Target, a TPM domain-containing protein from Luteibacter (possibly just one domain of it): MMEMQRITTNLFGAWFQIGKQFPKSALDAIAASVAAGEKTHRGELRVAVESRLPFAAVTDGVTARDRAADLFAHLRVWDTEENCGVLLYVLLAEHRIEIVADRGIARKVSAAEWEAITSHMRDEFAKGHYREAVVTGVDEAGALLARHFPADGTPRTNELPDQPLLL

Starting binder, a 120-residue nanobody: QVQLQESGGGLVQPGGSLRLSCAASGSIFGIYLTGWYRQAPGKQREQVATIYESGGTKYADSVKGRFTISRDNAKNTVYLQMNSLKPEDTAVYYCNAVVSLEEYTFELSWGQGTQVTVSS

Predicted starting complex, target first:
Amino acid sequence: MMEMQRITTNLFGAWFQIGKQFPKSALDAIAASVAAGEKTHRGELRVAVESRLPFAAVTDGVTARDRAADLFAHLRVWDTEENCGVLLYVLLAEHRIEIVADRGIARKVSAAEWEAITSHMRDEFAKGHYREAVVTGVDEAGALLARHFPADGTPRTNELPDQPLLL
Amino acid sequence: QVQLQESGGGLVQPGGSLRLSCAASGSIFGIYLTGWYRQAPGKQREQVATIYESGGTKYADSVKGRFTISRDNAKNTVYLQMNSLKPEDTAVYYCNAVVSLEEYTFELSWGQGTQVTVSS
Repeated sequence: MMEMQRITTNLFGAWFQIGKQFPKSALDAIAASVAAGEKTHRGELRVAVESRLPFAAVTDGVTARDRAADLFAHLRVWDTEENCGVLLYVLLAEHRIEIVADRGIARKVSAAEWEAITSHMRDEFAKGHYREAVVTGVDEAGALLARHFPADGTPRTNELPDQPLLL
Repeated sequence: QVQLQESGGGLVQPGGSLRLSCAASGSIFGIYLTGWYRQAPGKQREQVATIYESGGTKYADSVKGRFTISRDNAKNTVYLQMNSLKPEDTAVYYCNAVVSLEEYTFELSWGQGTQVTVSS
């Protein structure tokens, strides 16, 4: 049963990695990349990195995609004027990457384009380049947003926080 | 698009119970999760309970043991059974649904809200 393997993975797999791989300097670099991208587009990008799922969540059968859906709602990724929010979610213990987008940007971007981003991120993760993987995802998603929702000089309110959420 | 309609709110005495309903209609493909949020006057909207497609549930600490979320797939309806109600539970309660339209696309829909008032 994969449930027992997932329990073991989430208990022991990534606790020490998140502190080591995402120190304050890495979080600042990721936030800077998000902020820099927002100067080029009028979309919003939210980043969440989770070391492991809570024990109860694993035993209840919660998947990384369930968690991404929950974060999409809770972090207000849906709450943009043009439905152009993007969530980049990484579950370190299970080595899972989820990119999910609201309708406005999704209408303009193909599944193959999103898959290329996750593939590039996985390549960096496989090399142990955890900060670089997230920065790669942020930069490439930002480029897609800039292509389809370019900044137009109109003042706007920042709709989502730039700082990554550590869980 | 998914359209959500809440019902079941009202006035109740402390210690009482209410059952909220969230009926989904429209194009109901790939509903991934349904949740209940609440917003008290002067406060930010907060998560109360979530039920995932898998059947898994999540509750805010303030309602654990008193509130139960459940789903009737035949009616496309999600319920929030609220027992042992306290004045602190007074709020507008909103349901939402996250729909997976395709592999990389989510859509979130909100209901209009239903008022729950707990007063002696």

The site was a largely helical patch around the target's R65 to H74, together with W78, the strand from I99 to A101 and nearby residues including R103, W114 and E115. The binder's CDR3 paired with that strand, while CDR1 and CDR2 lay against the stretch from the target's V62 to D70. Numbering runs sequentially along each chain, with no antibody scheme. All structures and binding outcomes here came from computation, and none was measured.

## Variant 1: G56V

Computationally, the binder carrying G56V bound less favorably than the incumbent, still the starting design. The CDR2 glycine had only grazed the target's D60, whereas valine rested against D60, G61 and V62. The binder's Y52 gained a hydrogen bond to the target's D70 but lost its contact with V62. The added contact brought no benefit, for reasons the model left unclear.

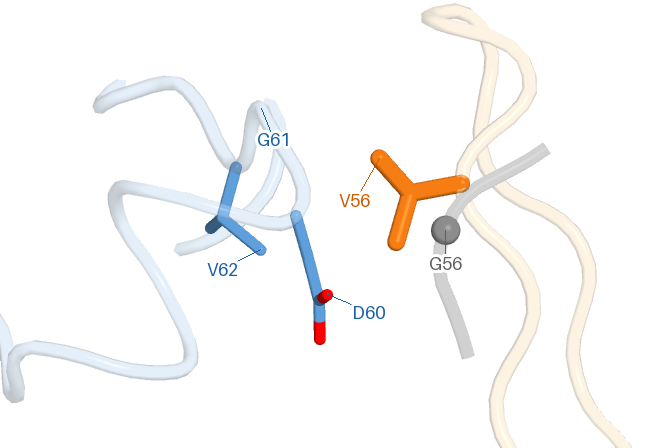
G56V beside the target's D60, G61 and V62, with the old side chain in gray, the new one in orange and target residues in blue. In every panel, a dashed line is a polar contact in that particular model; a bond that most other predictions lack is treated as absent in the text.

## Variant 2: L108R

Under L108R, interaction with the target was predicted to be strongly disfavored. The CDR3 leucine had sat against the target's A73 and W78, and with arginine the binder could not be placed reliably. A long, charged side chain presumably suited this nonpolar patch poorly.

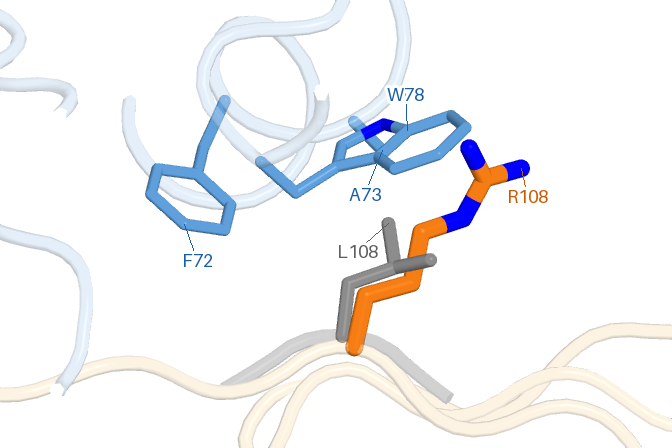
L108R with the target's F72, A73 and W78.

## Variant 3: Y104F

In silico, Y104F raised affinity for the target, and the variant became the incumbent. Phenylalanine kept this CDR3 position's contacts with the target's I99, A111, W114 and E115, along with the backbone hydrogen bond to A101. Only the tyrosine's hydrogen bond to E115 disappeared. One reading is that the ring did the useful work, and that the hydroxyl's bond did not repay the cost of taking a polar group out of water.

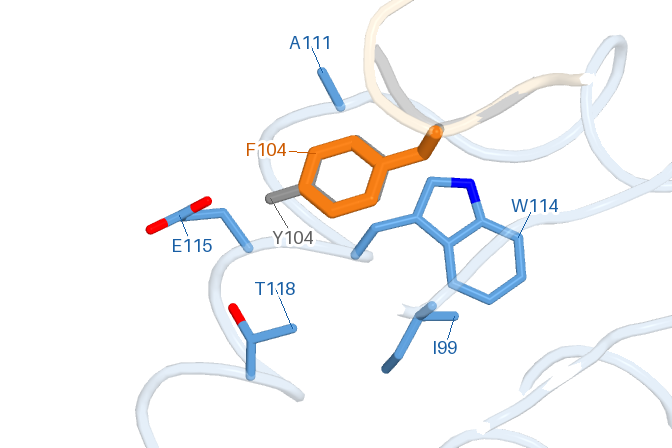
Y104F among the target's I99, A111, W114, E115 and T118.

## Variant 4: F106P

When F106P was introduced, predicted binding became much looser, with no dependable pose. The binder's F106, in CDR3, had lain against the target's R65, A69, F72 and V100 and made a backbone hydrogen bond with A101. Proline removes the aromatic ring, lacks a backbone NH and restricts the chain's shape, so it probably damaged both the packing and the strand pairing.

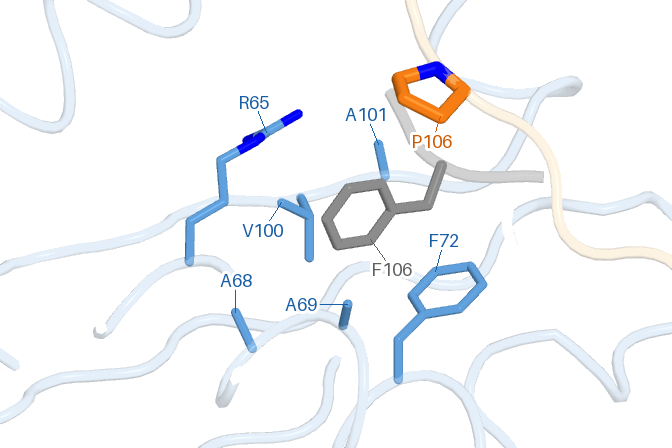
F106P, overlaid on the earlier design's pose, with the target's R65, A68, A69, F72, V100 and A101.

## Variant 5: G56A

G56A was predicted to be about indistinguishable from the incumbent, which stayed. Alanine made firmer contact with the target's D60 than glycine had. The binder's Y52 again lost the target's V62, so that loss alone was unlikely to explain the valine result.

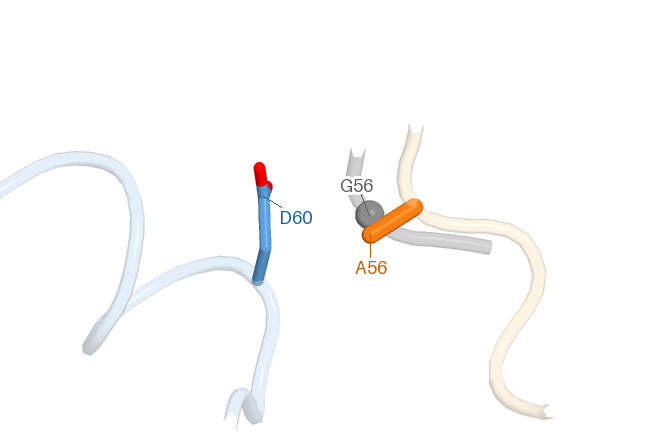
G56A next to the target's D60.

## Variant 6: F104W

The F104W variant's modelled affinity was far lower than the incumbent's. Tryptophan retained the phenylalanine's contacts and also reached the target's T118. Other contacts shifted too: the binder's Y32 gained a hydrogen bond to the target's R65 but left D66, and the binder's E102 lost its backbone hydrogen bond to R65. The larger ring may have fitted only by disturbing the loops around it.

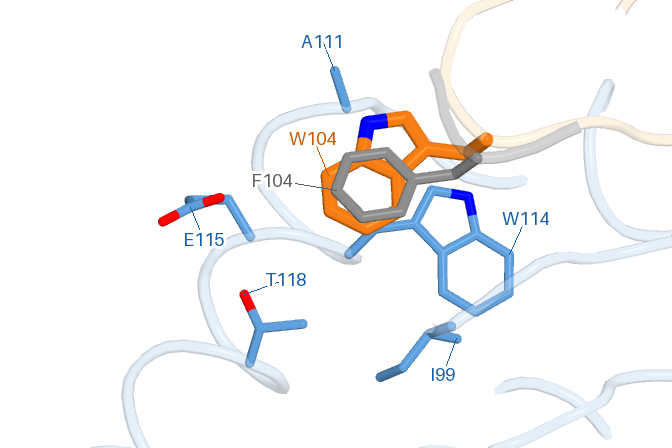
F104W among the target's I99, A111, W114, E115 and T118.

## Variant 7: G56S

Computationally, the binder carrying G56S fared much worse than the incumbent. Serine, like glycine, only brushed the target's D60, and the binder's Y52 lost the target's V62 just as it had with alanine. These contacts did not account for so large a drop.

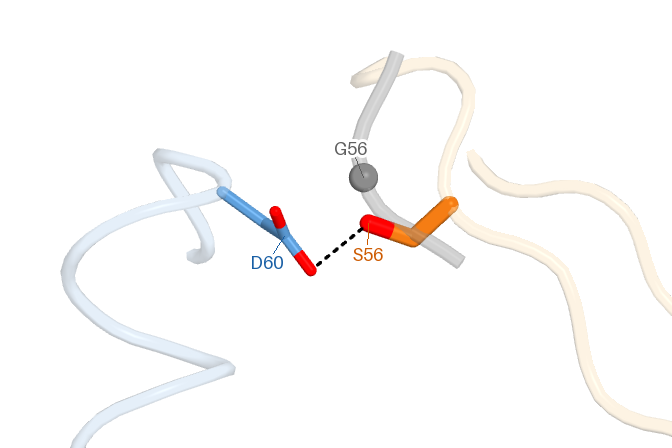
G56S next to the target's D60.

## Variant 8: L108G

With L108G, the modelled interaction was heavily disfavored. Where leucine had covered the target's A73 and W78, glycine kept only a marginal contact with W78. Together with the arginine result, this suggested that the patch needed nonpolar bulk, though glycine may also have made CDR3 more flexible.

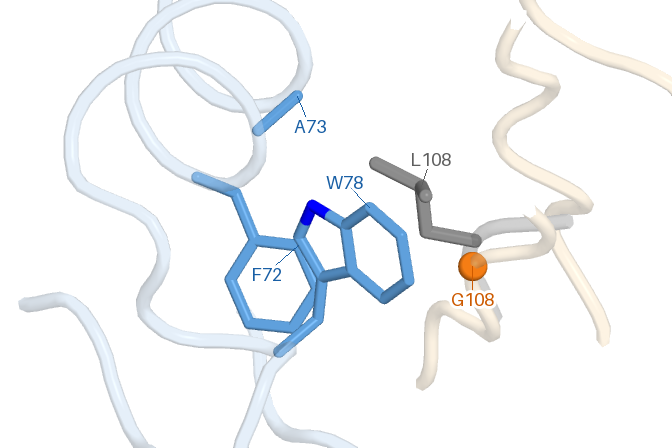
L108G with the target's F72, A73 and W78.

## Variant 9: F104H

In silico, F104H lowered affinity sharply. Histidine still touched the target's A111 and W114 and paired with A101, and it formed a hydrogen bond to the backbone of I99, but it no longer packed against I99 or E115. The binder's E53 also came near the target's like-charged D66. As with tyrosine, a hydrogen bond seemed a poor substitute for a fully nonpolar ring.

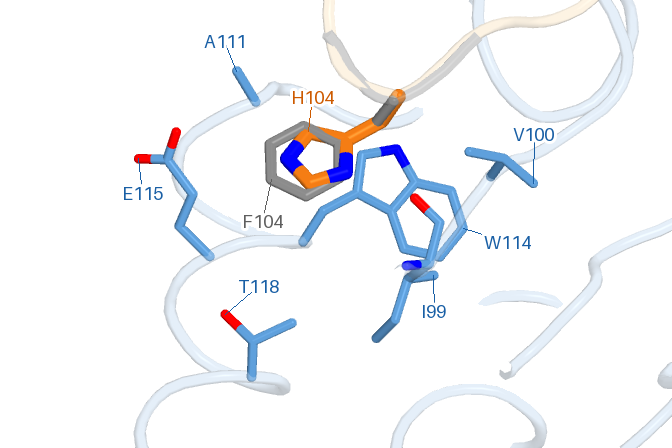
F104H among the target's I99, V100, A111, W114, E115 and T118.

## Variant 10: T50N

Introducing T50N gave much looser predicted binding. The CDR2 threonine had lightly touched the target's D70, and asparagine made no consistent contact. The binder's L108 lost the target's A73, and its E53 approached the target's D66, although its K58 moved away from the like-charged R67. Since threonine had touched so little, the effect may have been indirect, perhaps through the loss of a beta-branched residue that supported the binder's own strand.

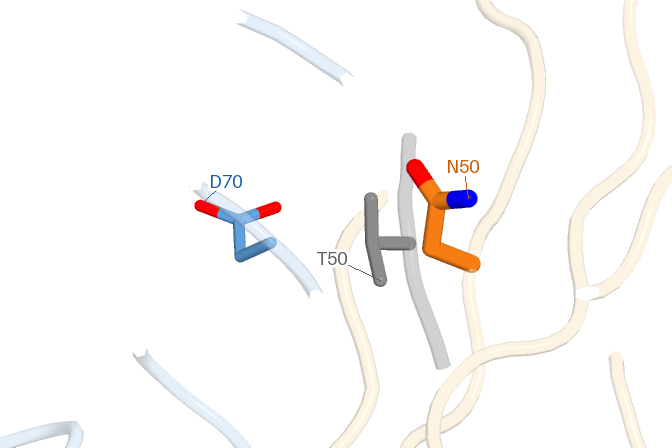
T50N near the target's D70.

## Variant 11: F104M

F104M came out far looser than the incumbent in the prediction. No trustworthy pose emerged to compare with phenylalanine's fit among the target's I99, A111, W114 and E115. Methionine is nonpolar but flexible, so this pocket probably needed a flat, rigid shape as well as hydrophobicity.

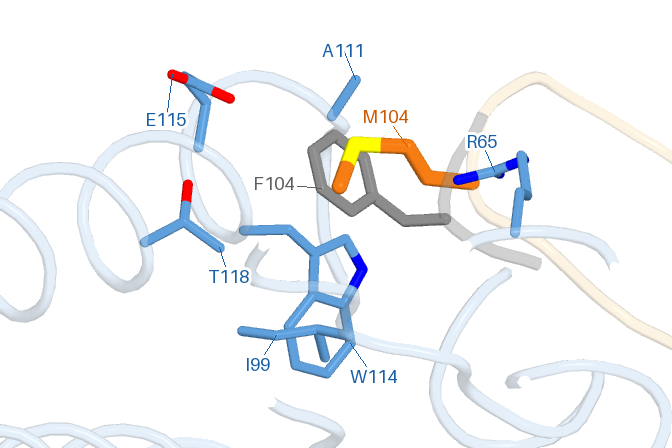
F104M with the target's R65, I99, A111, W114, E115 and T118.

## Variant 12: Y32M

The Y32M variant's computed affinity was higher than the incumbent's, and the mutation was carried forward alongside Y104F. In CDR1, tyrosine had touched the target's R65, D66 and A69, while methionine kept R65 and A69. A slimmer, flexible side chain may have fitted better against the alanine and the arginine's aliphatic stem, without covering the charged D66. The binder's F106 also reached the target's A68, but that had happened in much poorer variants too.

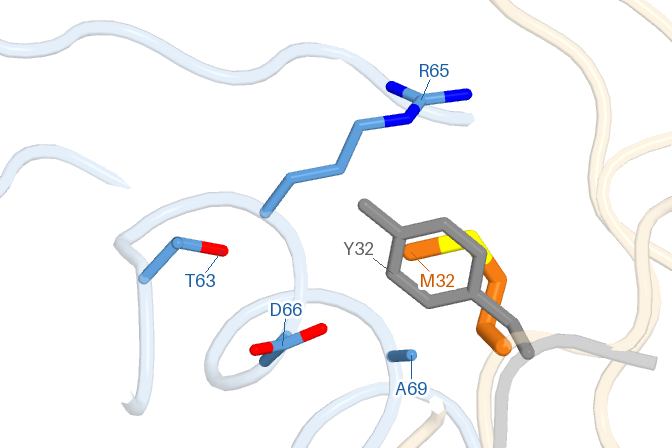
Y32M with the target's T63, R65, D66 and A69.

## Variant 13: L108I

Computationally, the binder carrying L108I bound more favorably than the incumbent and replaced it, now with Y32M + Y104F + L108I. Isoleucine kept the target's A73 and W78 and added F72. The binder's framework residue Y37 also settled against the target's A73 and H74, with a hydrogen bond to the H74 backbone. Moving the branch point preserved the nonpolar bulk and apparently let this edge of the interface close more snugly.

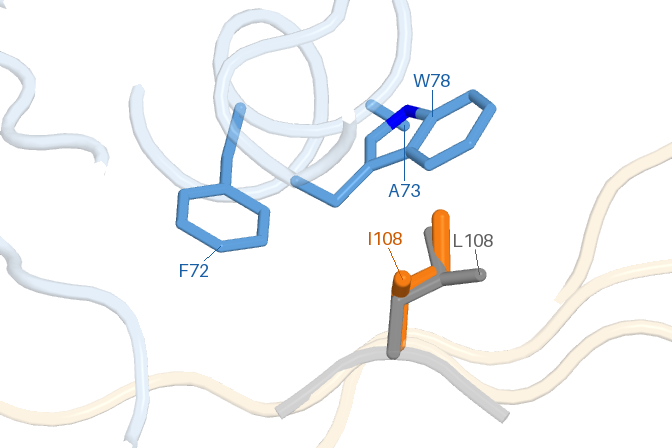
L108I with the target's F72, A73 and W78.

## Variant 14: T50I

Under T50I, the predicted interaction was essentially unaffected, and the mutation was not kept. Isoleucine pressed against the target's D70, which threonine had only skimmed, but a hydrocarbon offers little to a carboxylate. Its tolerance fitted the idea that beta branching mattered here, although asparagine had been tested on an earlier incumbent.

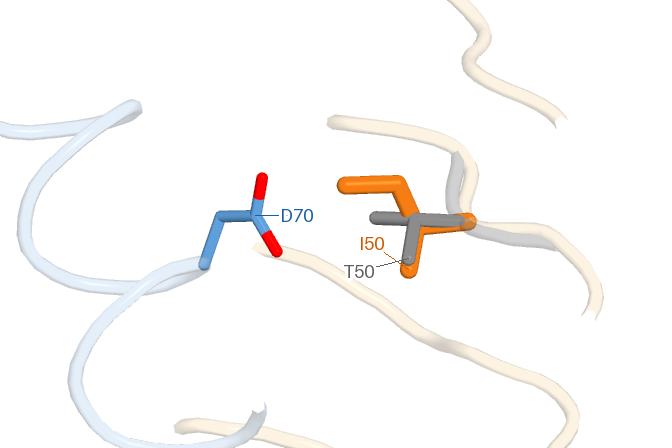
T50I near the target's D70.

## Variant 15: G56P

In silico, G56P left affinity about unchanged, so the incumbent stood. Proline turned glycine's faint contacts with the target's D60 and V62 into real packing, while the binder's S54 lost its hydrogen bond to the D60 backbone. The gain and loss may have cancelled.

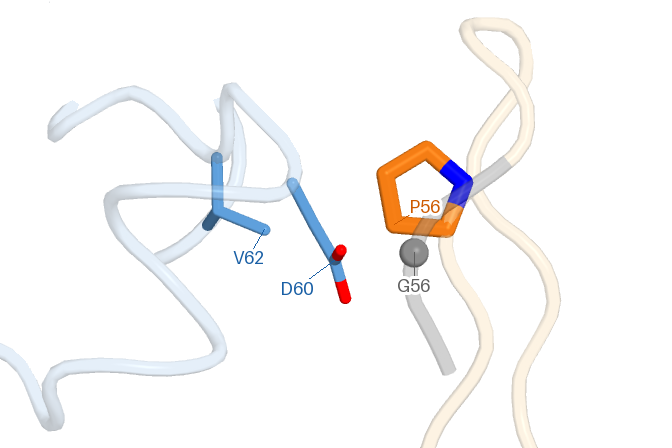
G56P beside the target's D60 and V62.

## Variant 16: S54M

With S54M introduced, predicted binding held steady, and the mutation was not adopted. Methionine gave up the CDR2 serine's hydrogen bond to the target's D60 backbone for glancing contacts with D60, G61, V62 and D66, and the binder's I108 lost the target's F72. Neither lost contact appeared essential.

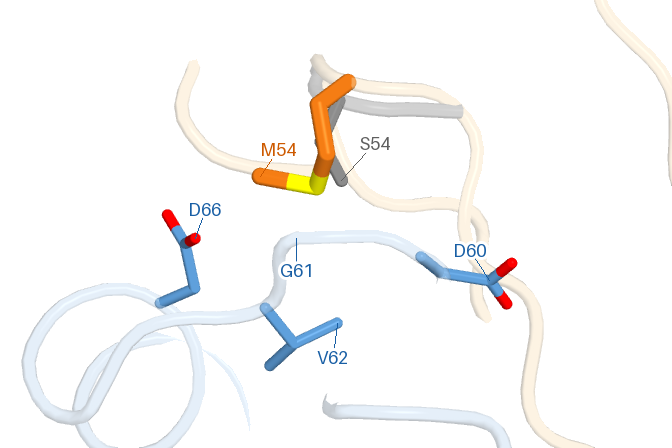
S54M with the target's D60, G61, V62 and D66.

## The resulting design

The best design overall carried Y32M + Y104F + L108I. It was predicted to bind far better than the start, with a confidently modelled interface.

Final sequence: QVQLQESGGGLVQPGGSLRLSCAASGSIFGIMLTGWYRQAPGKQREQVATIYESGGTKYADSVKGRFTISRDNAKNTVYLQMNSLKPEDTAVYYCNAVVSLEEFTFEISWGQGTQVTVSS

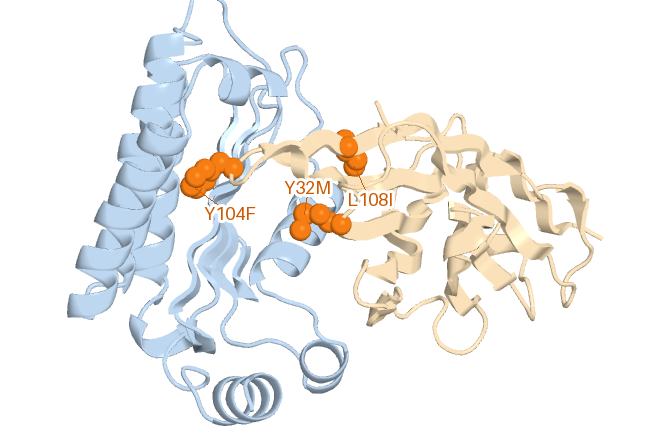
The whole final complex, with the target in pale blue, the binder in pale orange and the side chains that differ from the start as orange spheres.

## What this target wanted

The predictions favored an interface carried by CDR3, with its backbone paired to the target's A101 and well-fitted nonpolar side chains at binder positions 104, 106 and 108. Position 104 did best with phenylalanine against the target's I99, A111 and W114. Position 106 held a phenylalanine against the target's A69, F72 and V100, though only proline was tested against it. Position 108 preferred isoleucine to leucine over the target's F72, A73 and W78. In CDR1, methionine at 32 was favored over tyrosine against the target's R65 and A69.

Salt bridges from the binder's K58 to the target's D70 and from the binder's E107 to the target's R103 were present in both the starting and final designs, but were never tested. Extra CDR2 contact brought no predicted gain: binder position 50 accepted threonine or isoleucine, 54 serine or methionine, and 56 glycine, alanine or proline.

The models argued against tryptophan, histidine or methionine at binder position 104, proline at 106, arginine or glycine at 108, asparagine at 50, and serine or, less strongly, valine at 56. Overall, they favored refining the shape of nonpolar contacts over adding bulk or polar groups.